The target is YjhB from Thermonema, an ADP-ribose pyrophosphatase of the NUDIX family. The site is a stretch of beta sheet with its surrounding loops and helices, where hydrophobic patches sit among arginines and glutamates.

Target sequence: MSELSQEVVDTFGNRLRVRCCGLLFQENKLLLIRHRMGKERYLWTPPGGGMLFGETAEECLKREFKEECGLEVDFCRFLFVHELLLPPLHGVELFFEVSAPRYSTENLKVGYDPEVKSPLIDRLAFFDHEALSRLPSQEKHPLFRRFPMQKLIDLQGYFLTSS

The starting binder, an 82-residue miniprotein with three helices: RRRRVNDEELVEMFRFMKEYLRENFDNFDEDDEEYLDNMEDLFADNGGGSSLDDVELALFFVADDARDNDGDYRRRRRRRRR

Modelled complex:
Amino acid sequence: MSELSQEVVDTFGNRLRVRCCGLLFQENKLLLIRHRMGKERYLWTPPGGGMLFGETAEECLKREFKEECGLEVDFCRFLFVHELLLPPLHGVELFFEVSAPRYSTENLKVGYDPEVKSPLIDRLAFFDHEALSRLPSQEKHPLFRRFPMQKLIDLQGYFLTSS
Amino acid sequence: RRRRVNDEELVEMFRFMKEYLRENFDNFDEDDEEYLDNMEDLFADNGGGSSLDDVELALFFVADDARDNDGDYRRRRRRRRR
Repeated sequence: MSELSQEVVDTFGNRLRVRCCGLLFQENKLLLIRHRMGKERYLWTPPGGGMLFGETAEECLKREFKEECGLEVDFCRFLFVHELLLPPLHGVELFFEVSAPRYSTENLKVGYDPEVKSPLIDRLAFFDHEALSRLPSQEKHPLFRRFPMQKLIDLQGYFLTSS
Repeated sequence: RRRRVNDEELVEMFRFMKEYLRENFDNFDEDDEEYLDNMEDLFADNGGGSSLDDVELALFFVADDARDNDGDYRRRRRRRRR
């Protein structure tokens, strides 16, 4: 294995990251966001992102849903932890159930960040089980390879994806 | 099915991400590009190829980290820029 310089690793790469992810179910469909990953390459994930220093998990989720989906959400409860270990990357994702009691189709749109000239997030969609199971495995979060969508809100505990 | 990435795909995926980061983060510099080049090499050297899924998730995390740290990027005193 090639060794990265310790200075490069310390500055950019090998950090343990904590992300918060929100599961929003409406009418038995799950909200997912699509990231462009290259020419005709995509990844669908629940809305979420890294916790900022000084921010609670609830604040993180509310910020991320507003930024990514234009939605105001309420924090409902913690569900489970998903650890992703793909050296040199290491992430811990905290999964929560959220609700959007003031949801309106007029508010549902890909979030806008004026500092980002060519955003990666290009679609939002609510998925039922059939639609999600038709996605190729590389186009969706690894938890969807292990668990049916409907089971996610009943999961508890700790799950690892590693190379 | 988890498919292995070939060399051409790997180059394309990393080129896309480097272009995205250059276009959207003013403090993305040559040290950051070197890190991504080294990561590409690690995935290329992973005997028999890395899975496409793993490469995509790794690059997703890179983009997510860049977005979350944009405001703090300059305070970390990037080695290249003044």

All structures and binding effects described here come from a model that predicts the complex and assesses its interface, so none is measured. Each trial mutates the current lead, meaning the best design so far, and is compared with it.

## Trial 1: E12K/F60Y

Binder E12 in helix 1 forms a salt bridge with target R41, while F60 in helix 3 nestles among target R19, H35, M37, L43 and T45. With both mutated, predicted binding is reduced, and the model cannot place the binder reliably. Lysine may repel R41, and the tyrosine hydroxyl may fit poorly in a largely nonpolar pocket, but the two effects cannot be separated.

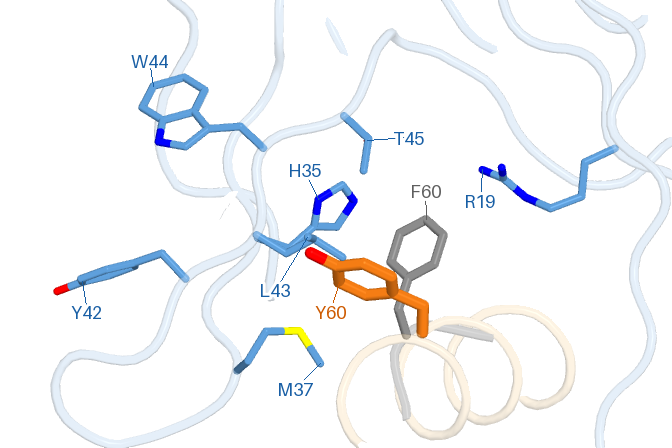
F60Y overlaid on the earlier pose near target R19, H35, M37, L43 and T45, with the old side chain gray, the new one orange and target residues blue. Only one of the repeated predictions is pictured each time, with dashes for its possible hydrogen bonds; the discussion ignores those that don't recur across predictions.

## Trial 2: E9N

Binder E9, also in helix 1, pairs with the same target R41. The predicted effect of asparagine here is strongly negative. No dependable binding mode emerges, plausibly because the shorter, neutral side chain gives up both reach and charge.

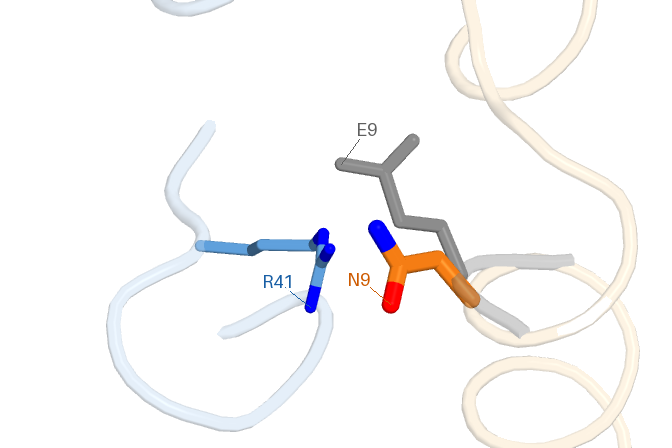
E9N overlaid on the earlier pose, beside target R41.

## Trial 3: E56W

In helix 3, binder E56 rests against target M37. The tryptophan variant is expected to be a much weaker binder, and its position on the target is uncertain. Methionine often suits an aromatic neighbor, but this spot may lack room for an indole or prefer a negative charge.

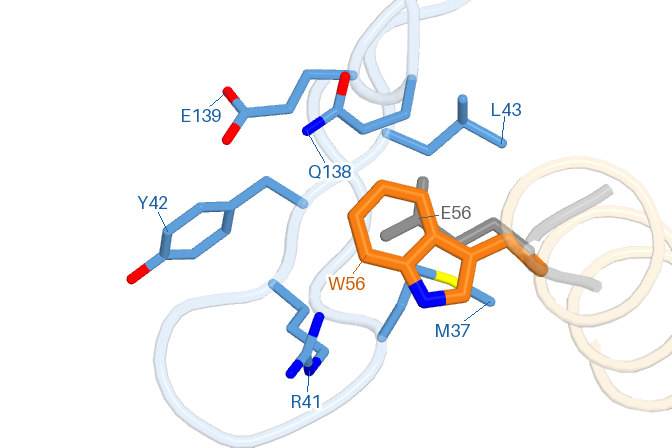
E56W with target M37, R41, L43 and Q138.

## Trial 4: E23D

Binder E23 in helix 1 only grazes target K117 and S118. Shortening it to aspartate leaves predicted binding essentially unchanged, and the mutation is not kept. D23 still brushes K117, so little seems to depend on the length of this peripheral acid.

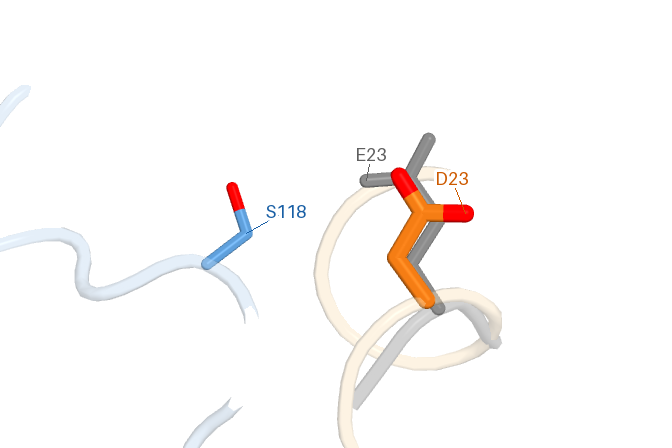
E23D beside target S118.

## Trial 5: L52K

Binder L52, early in helix 3, leans on target Q138. Lysine is expected to reduce affinity. The model settles on no clear arrangement, but a reasonable guess is that nonpolar packing suffers and a positive charge is unwelcome near target R41.

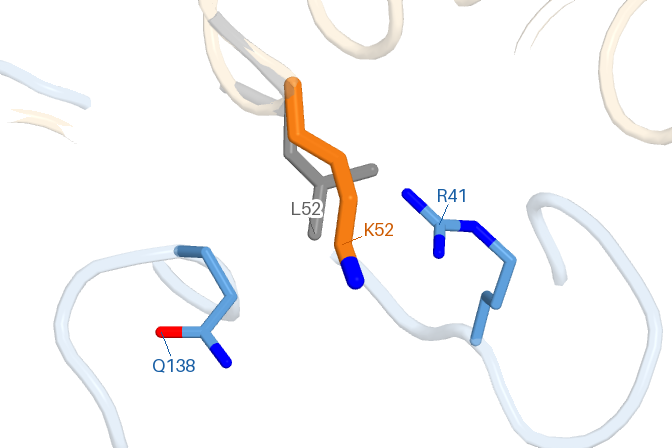
L52K with target R41 and Q138.

## Trial 6: N24D/R79I

Binder N24 in helix 1 touches target V116 and hydrogen bonds to the backbone of K117 and S118. R79, in the binder's arginine-rich tail on helix 3, has no stable partner. Predicted binding stays about the same, so the starting design remains the current lead.

D24 merely skims target S118, and I79 remains unengaged. The binder shifts, losing the E9 and E12 salt bridges to target R41, while its Y35, F43 and L52 gain contacts with target R17, P88 and R41, respectively. These gains may offset the losses.

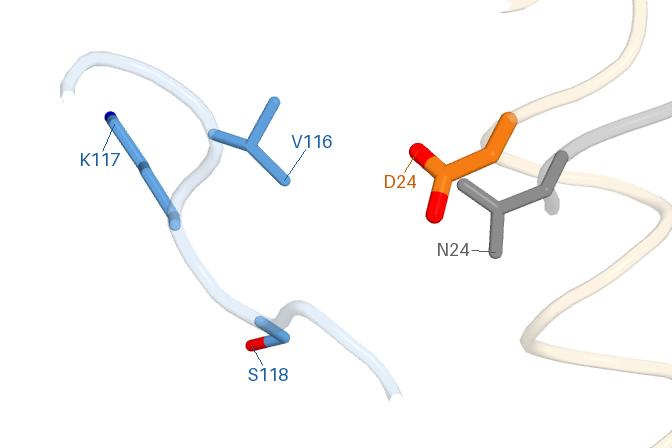
N24D with target V116, K117 and S118.

## Trial 7: R80A

Binder R80 is another tail residue with no lasting hold on the target. With alanine there, predicted binding is improved, and this variant becomes the current lead. A80 does not engage the target either, and binder L57 loses its contact with target L86, so the contacts do not explain the gain. Less charge repulsion within the tail and alanine's preference for helices are possibilities.

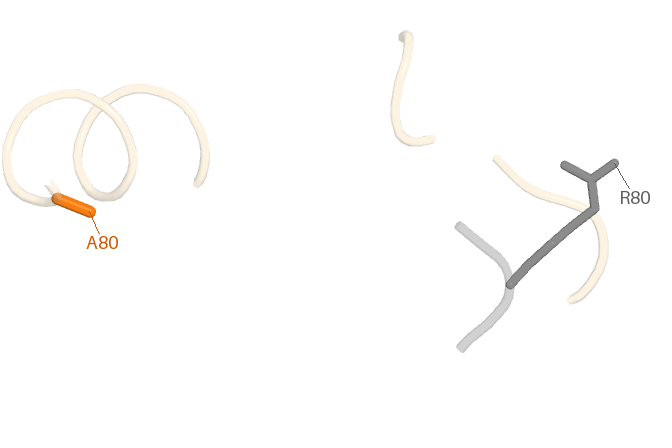
R80A, with the old binder overlaid on the new pose and no target residue close enough to draw.

## Trial 8: N24Y/R74K

In the current lead, binder N24 holds the target's V116 to S118 loop, and R74 in helix 3 lies against target E115. The predicted effect of this pair is negative.

Y24 keeps the V116 contact but not the backbone hydrogen bonds, and K74 lets go of E115. Despite new packing elsewhere, binder E12 also loses target R41, and binder D53 loses its hydrogen bond to target S137. The missing polar interactions probably matter, though either mutation could be responsible.

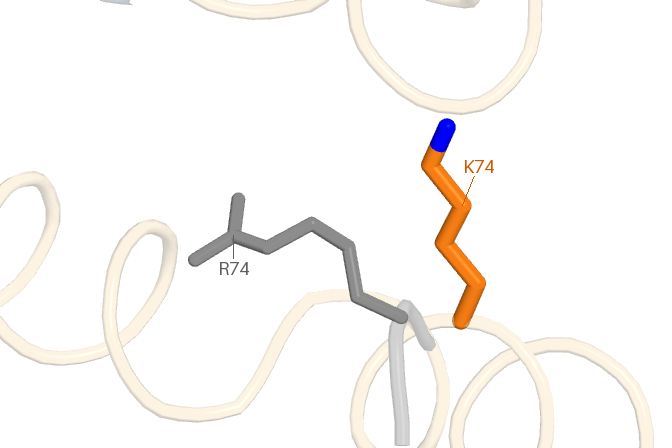
R74K, with the old binder superposed on the new pose and no target residue within drawing range.

## Trial 9: R76Y

Binder R76, in the tail, has no consistent target contact in the current lead. The tyrosine variant is expected to be a weaker binder. Y76 finds no partner either, and although some packing is gained elsewhere, binder D53 loses its hydrogen bonds to target S137 and the Q138 backbone. That could be the cost, but how the tail would cause it is unclear.

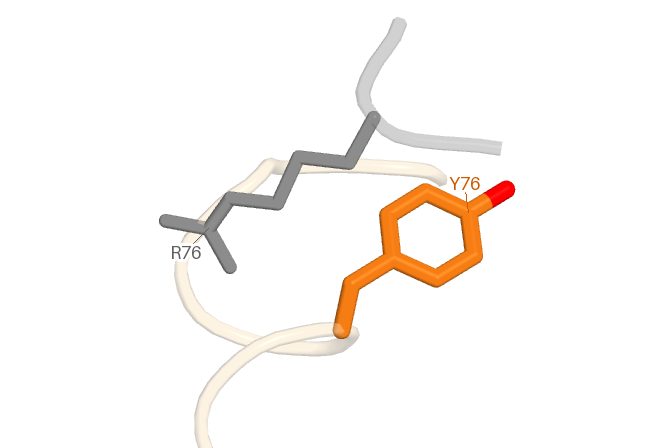
R76Y, with the old binder laid over the new pose and no target residue near enough to show.

## Trial 10: F60Y/A66L

Binder F60 sits against target R19, H35, L43 and T45, whereas A66, further along helix 3, makes no regular target contact. Predicted binding is sharply reduced, with no trustworthy placement of the binder. Both variants containing F60Y fare badly, which suggests the pocket dislikes a hydroxyl. However, F60Y is never tested alone, and the bulkier L66 could disturb the binder's own packing.

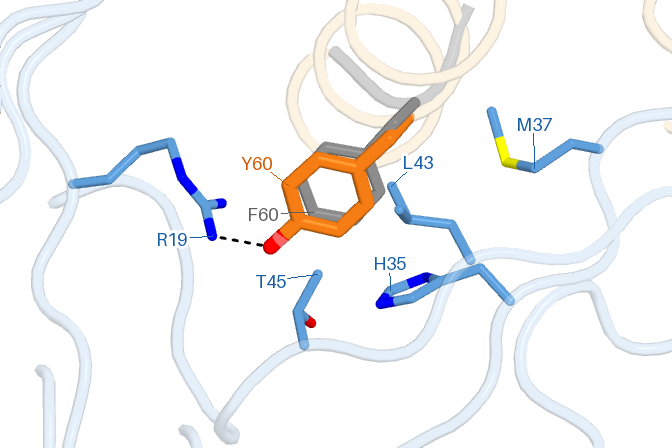
F60Y among target R19, H35, M37, L43 and T45.

## Trial 11: E9Q

This mutation keeps the length of binder E9 but removes the charge that pairs with target R41. It is expected to reduce affinity. Q9 makes no persistent contact, and binder E12 also loses R41, although binder E56 picks up a salt bridge to it. Together with E9N, this points to charge as the useful feature of position 9 at this stage.

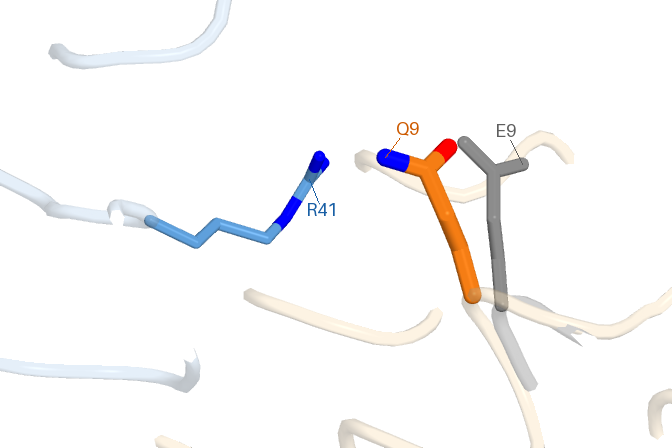
E9Q beside target R41.

## Trial 12: D53G/F61R

Both positions are in helix 3. Binder D53 hydrogen bonds to target S137 and the Q138 backbone and forms a salt bridge with R145, while binder F61 contacts target R17, R19, L84 and L89. The combined predicted effect is negative.

G53 hardly reaches the target. R61 gains a salt bridge with target E93, but sits near the positive R19 and abandons the leucines. The new ion pair apparently cannot repay the lost polar network and aromatic packing, and glycine may also loosen the helix.

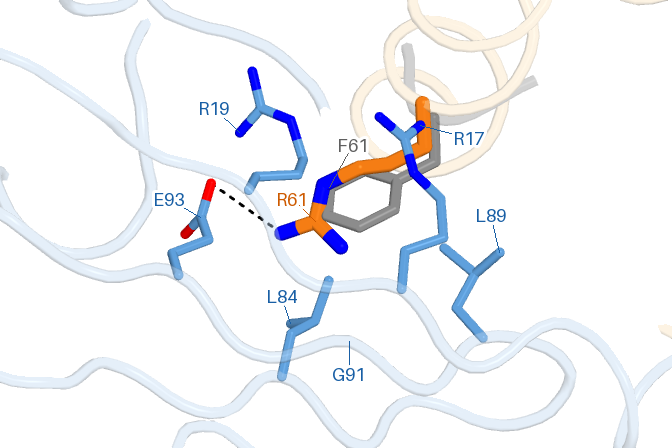
F61R with target R17, R19, L84, L89 and E93.

## Trial 13: E23F/R67L

Binder E23 lightly touches target K117 and S118, and R67 in helix 3 forms salt bridges with target E64 and E68. Making both hydrophobic reduces predicted binding.

F23 now lies against K117, but L67 only brushes target L120. The binder shifts, and its D53 hydrogen bonds and E12 salt bridge disappear. Losing the charge match to the target's acidic helix is the likeliest cause, although R67L is not isolated.

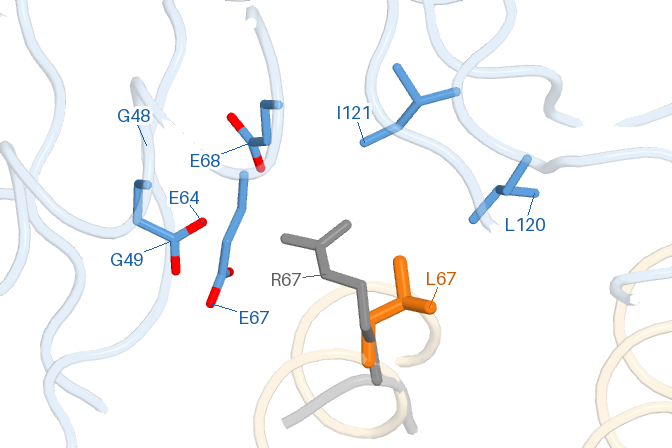
R67L with target E64, E68, L120 and I121.

## Trial 14: V62A

Binder V62 in helix 3 has no sustained target contact in the current lead. Trimming it to alanine is expected to reduce affinity greatly, and the model finds no convincing complex. Interface contacts offer no explanation, but the valine may support the helical bundle that presents binder F60 and F61.

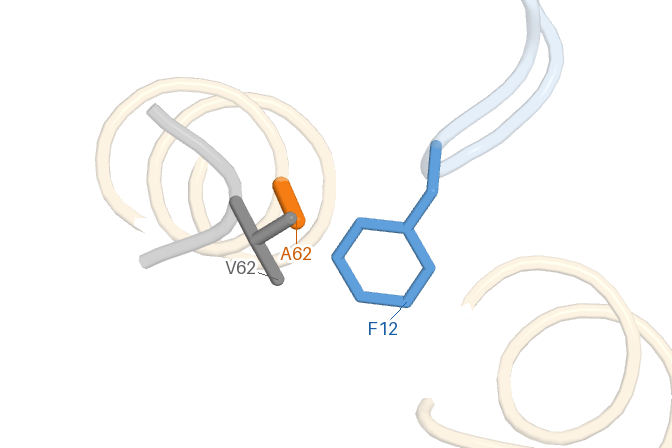
V62A overlaid on the earlier pose, near target F12.

## Trial 15: F16W

Binder F16 in helix 1 lies across target R36, M37, G38 and L120. The predicted effect of tryptophan is positive, so F16W joins R80A in the current lead.

W16 keeps the same partners, while nearby binder Y20 gains hydrogen bonds to the backbone of target S118 and L120. The larger ring probably covers this patch more fully and may help seat helix 1 against that loop.

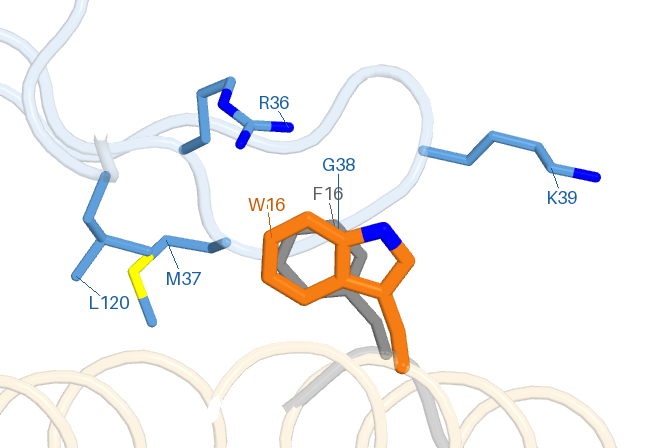
F16W with target R36, M37, G38, K39 and L120.

## Trial 16: E34A/F43Y

In helix 2, binder E34 has no steady partner on the target, and F43 rests on target P88. The pair is expected to enhance affinity, and both mutations are kept.

A34 stays out of contact, while Y43 hydrogen bonds to the backbone of target P87. Binder M17, F25 and E56 gain packing against target M37, L120 and Q138, respectively, though binder E9 loses its salt bridge and W16 leaves L120. A hydroxyl suits exposed loop backbone, and alanine may steady the helix, so either mutation could contribute.

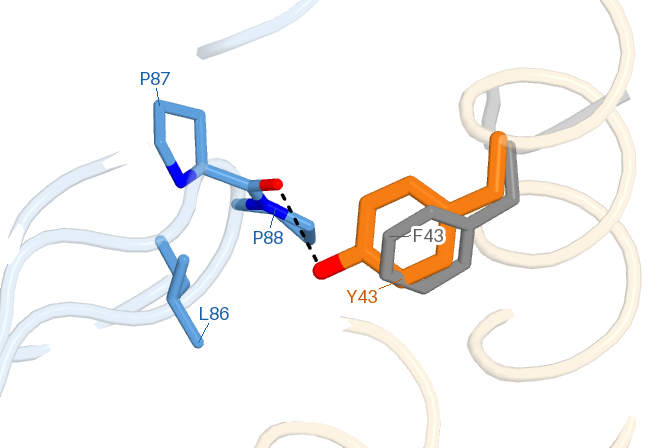
F43Y with target L86, P87 and P88.

## The resulting design

The best design is F16W/E34A/F43Y/R80A. It is expected to be a much stronger binder than the start, and its interface is modelled with confidence.

Final sequence: RRRRVNDEELVEMFRWMKEYLRENFDNFDEDDEAYLDNMEDLYADNGGGSSLDDVELALFFVADDARDNDGDYRRRRRRARR

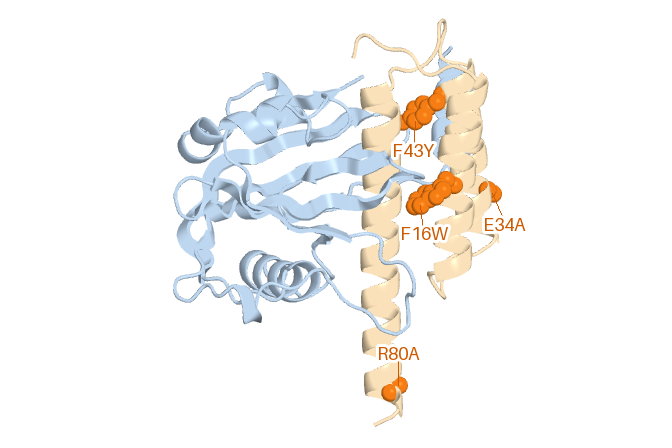
The final complex, with the target pale blue, the binder pale orange and side chains that differ from the start as orange spheres.

## What this target wants

The predictions favor an interface built on binder helix 3, with a hydrophobic center: L57 against target L84, L86 and P142, F60 in the pocket around target H35 and L43, and F61 over target R19 and L84. Matching charges flank it, with binder D53 facing target R145, D64 and D65 facing the target's R15, R17 and R19 cluster, and binder R67 facing target E64 and E68. Support for these positions comes from modelled contacts and paired mutations, so their individual weights are uncertain.

On the other helices, the predictions favor a large aromatic at binder position 16 and tyrosines at 20 and 43 that reach target loop backbone. They also favor acidic side chains near target R41, although its partner changes from binder E9 and E12 to E56.

They argue against neutralizing binder E9, placing lysine at 52 or tryptophan at 56, and, less certainly, adding a hydroxyl at 60 or removing the charges at 53 and 67. Positions without stable contacts need care too: predicted binding improves with alanine at 80, but falls with tyrosine at 76 and drops steeply with alanine at 62.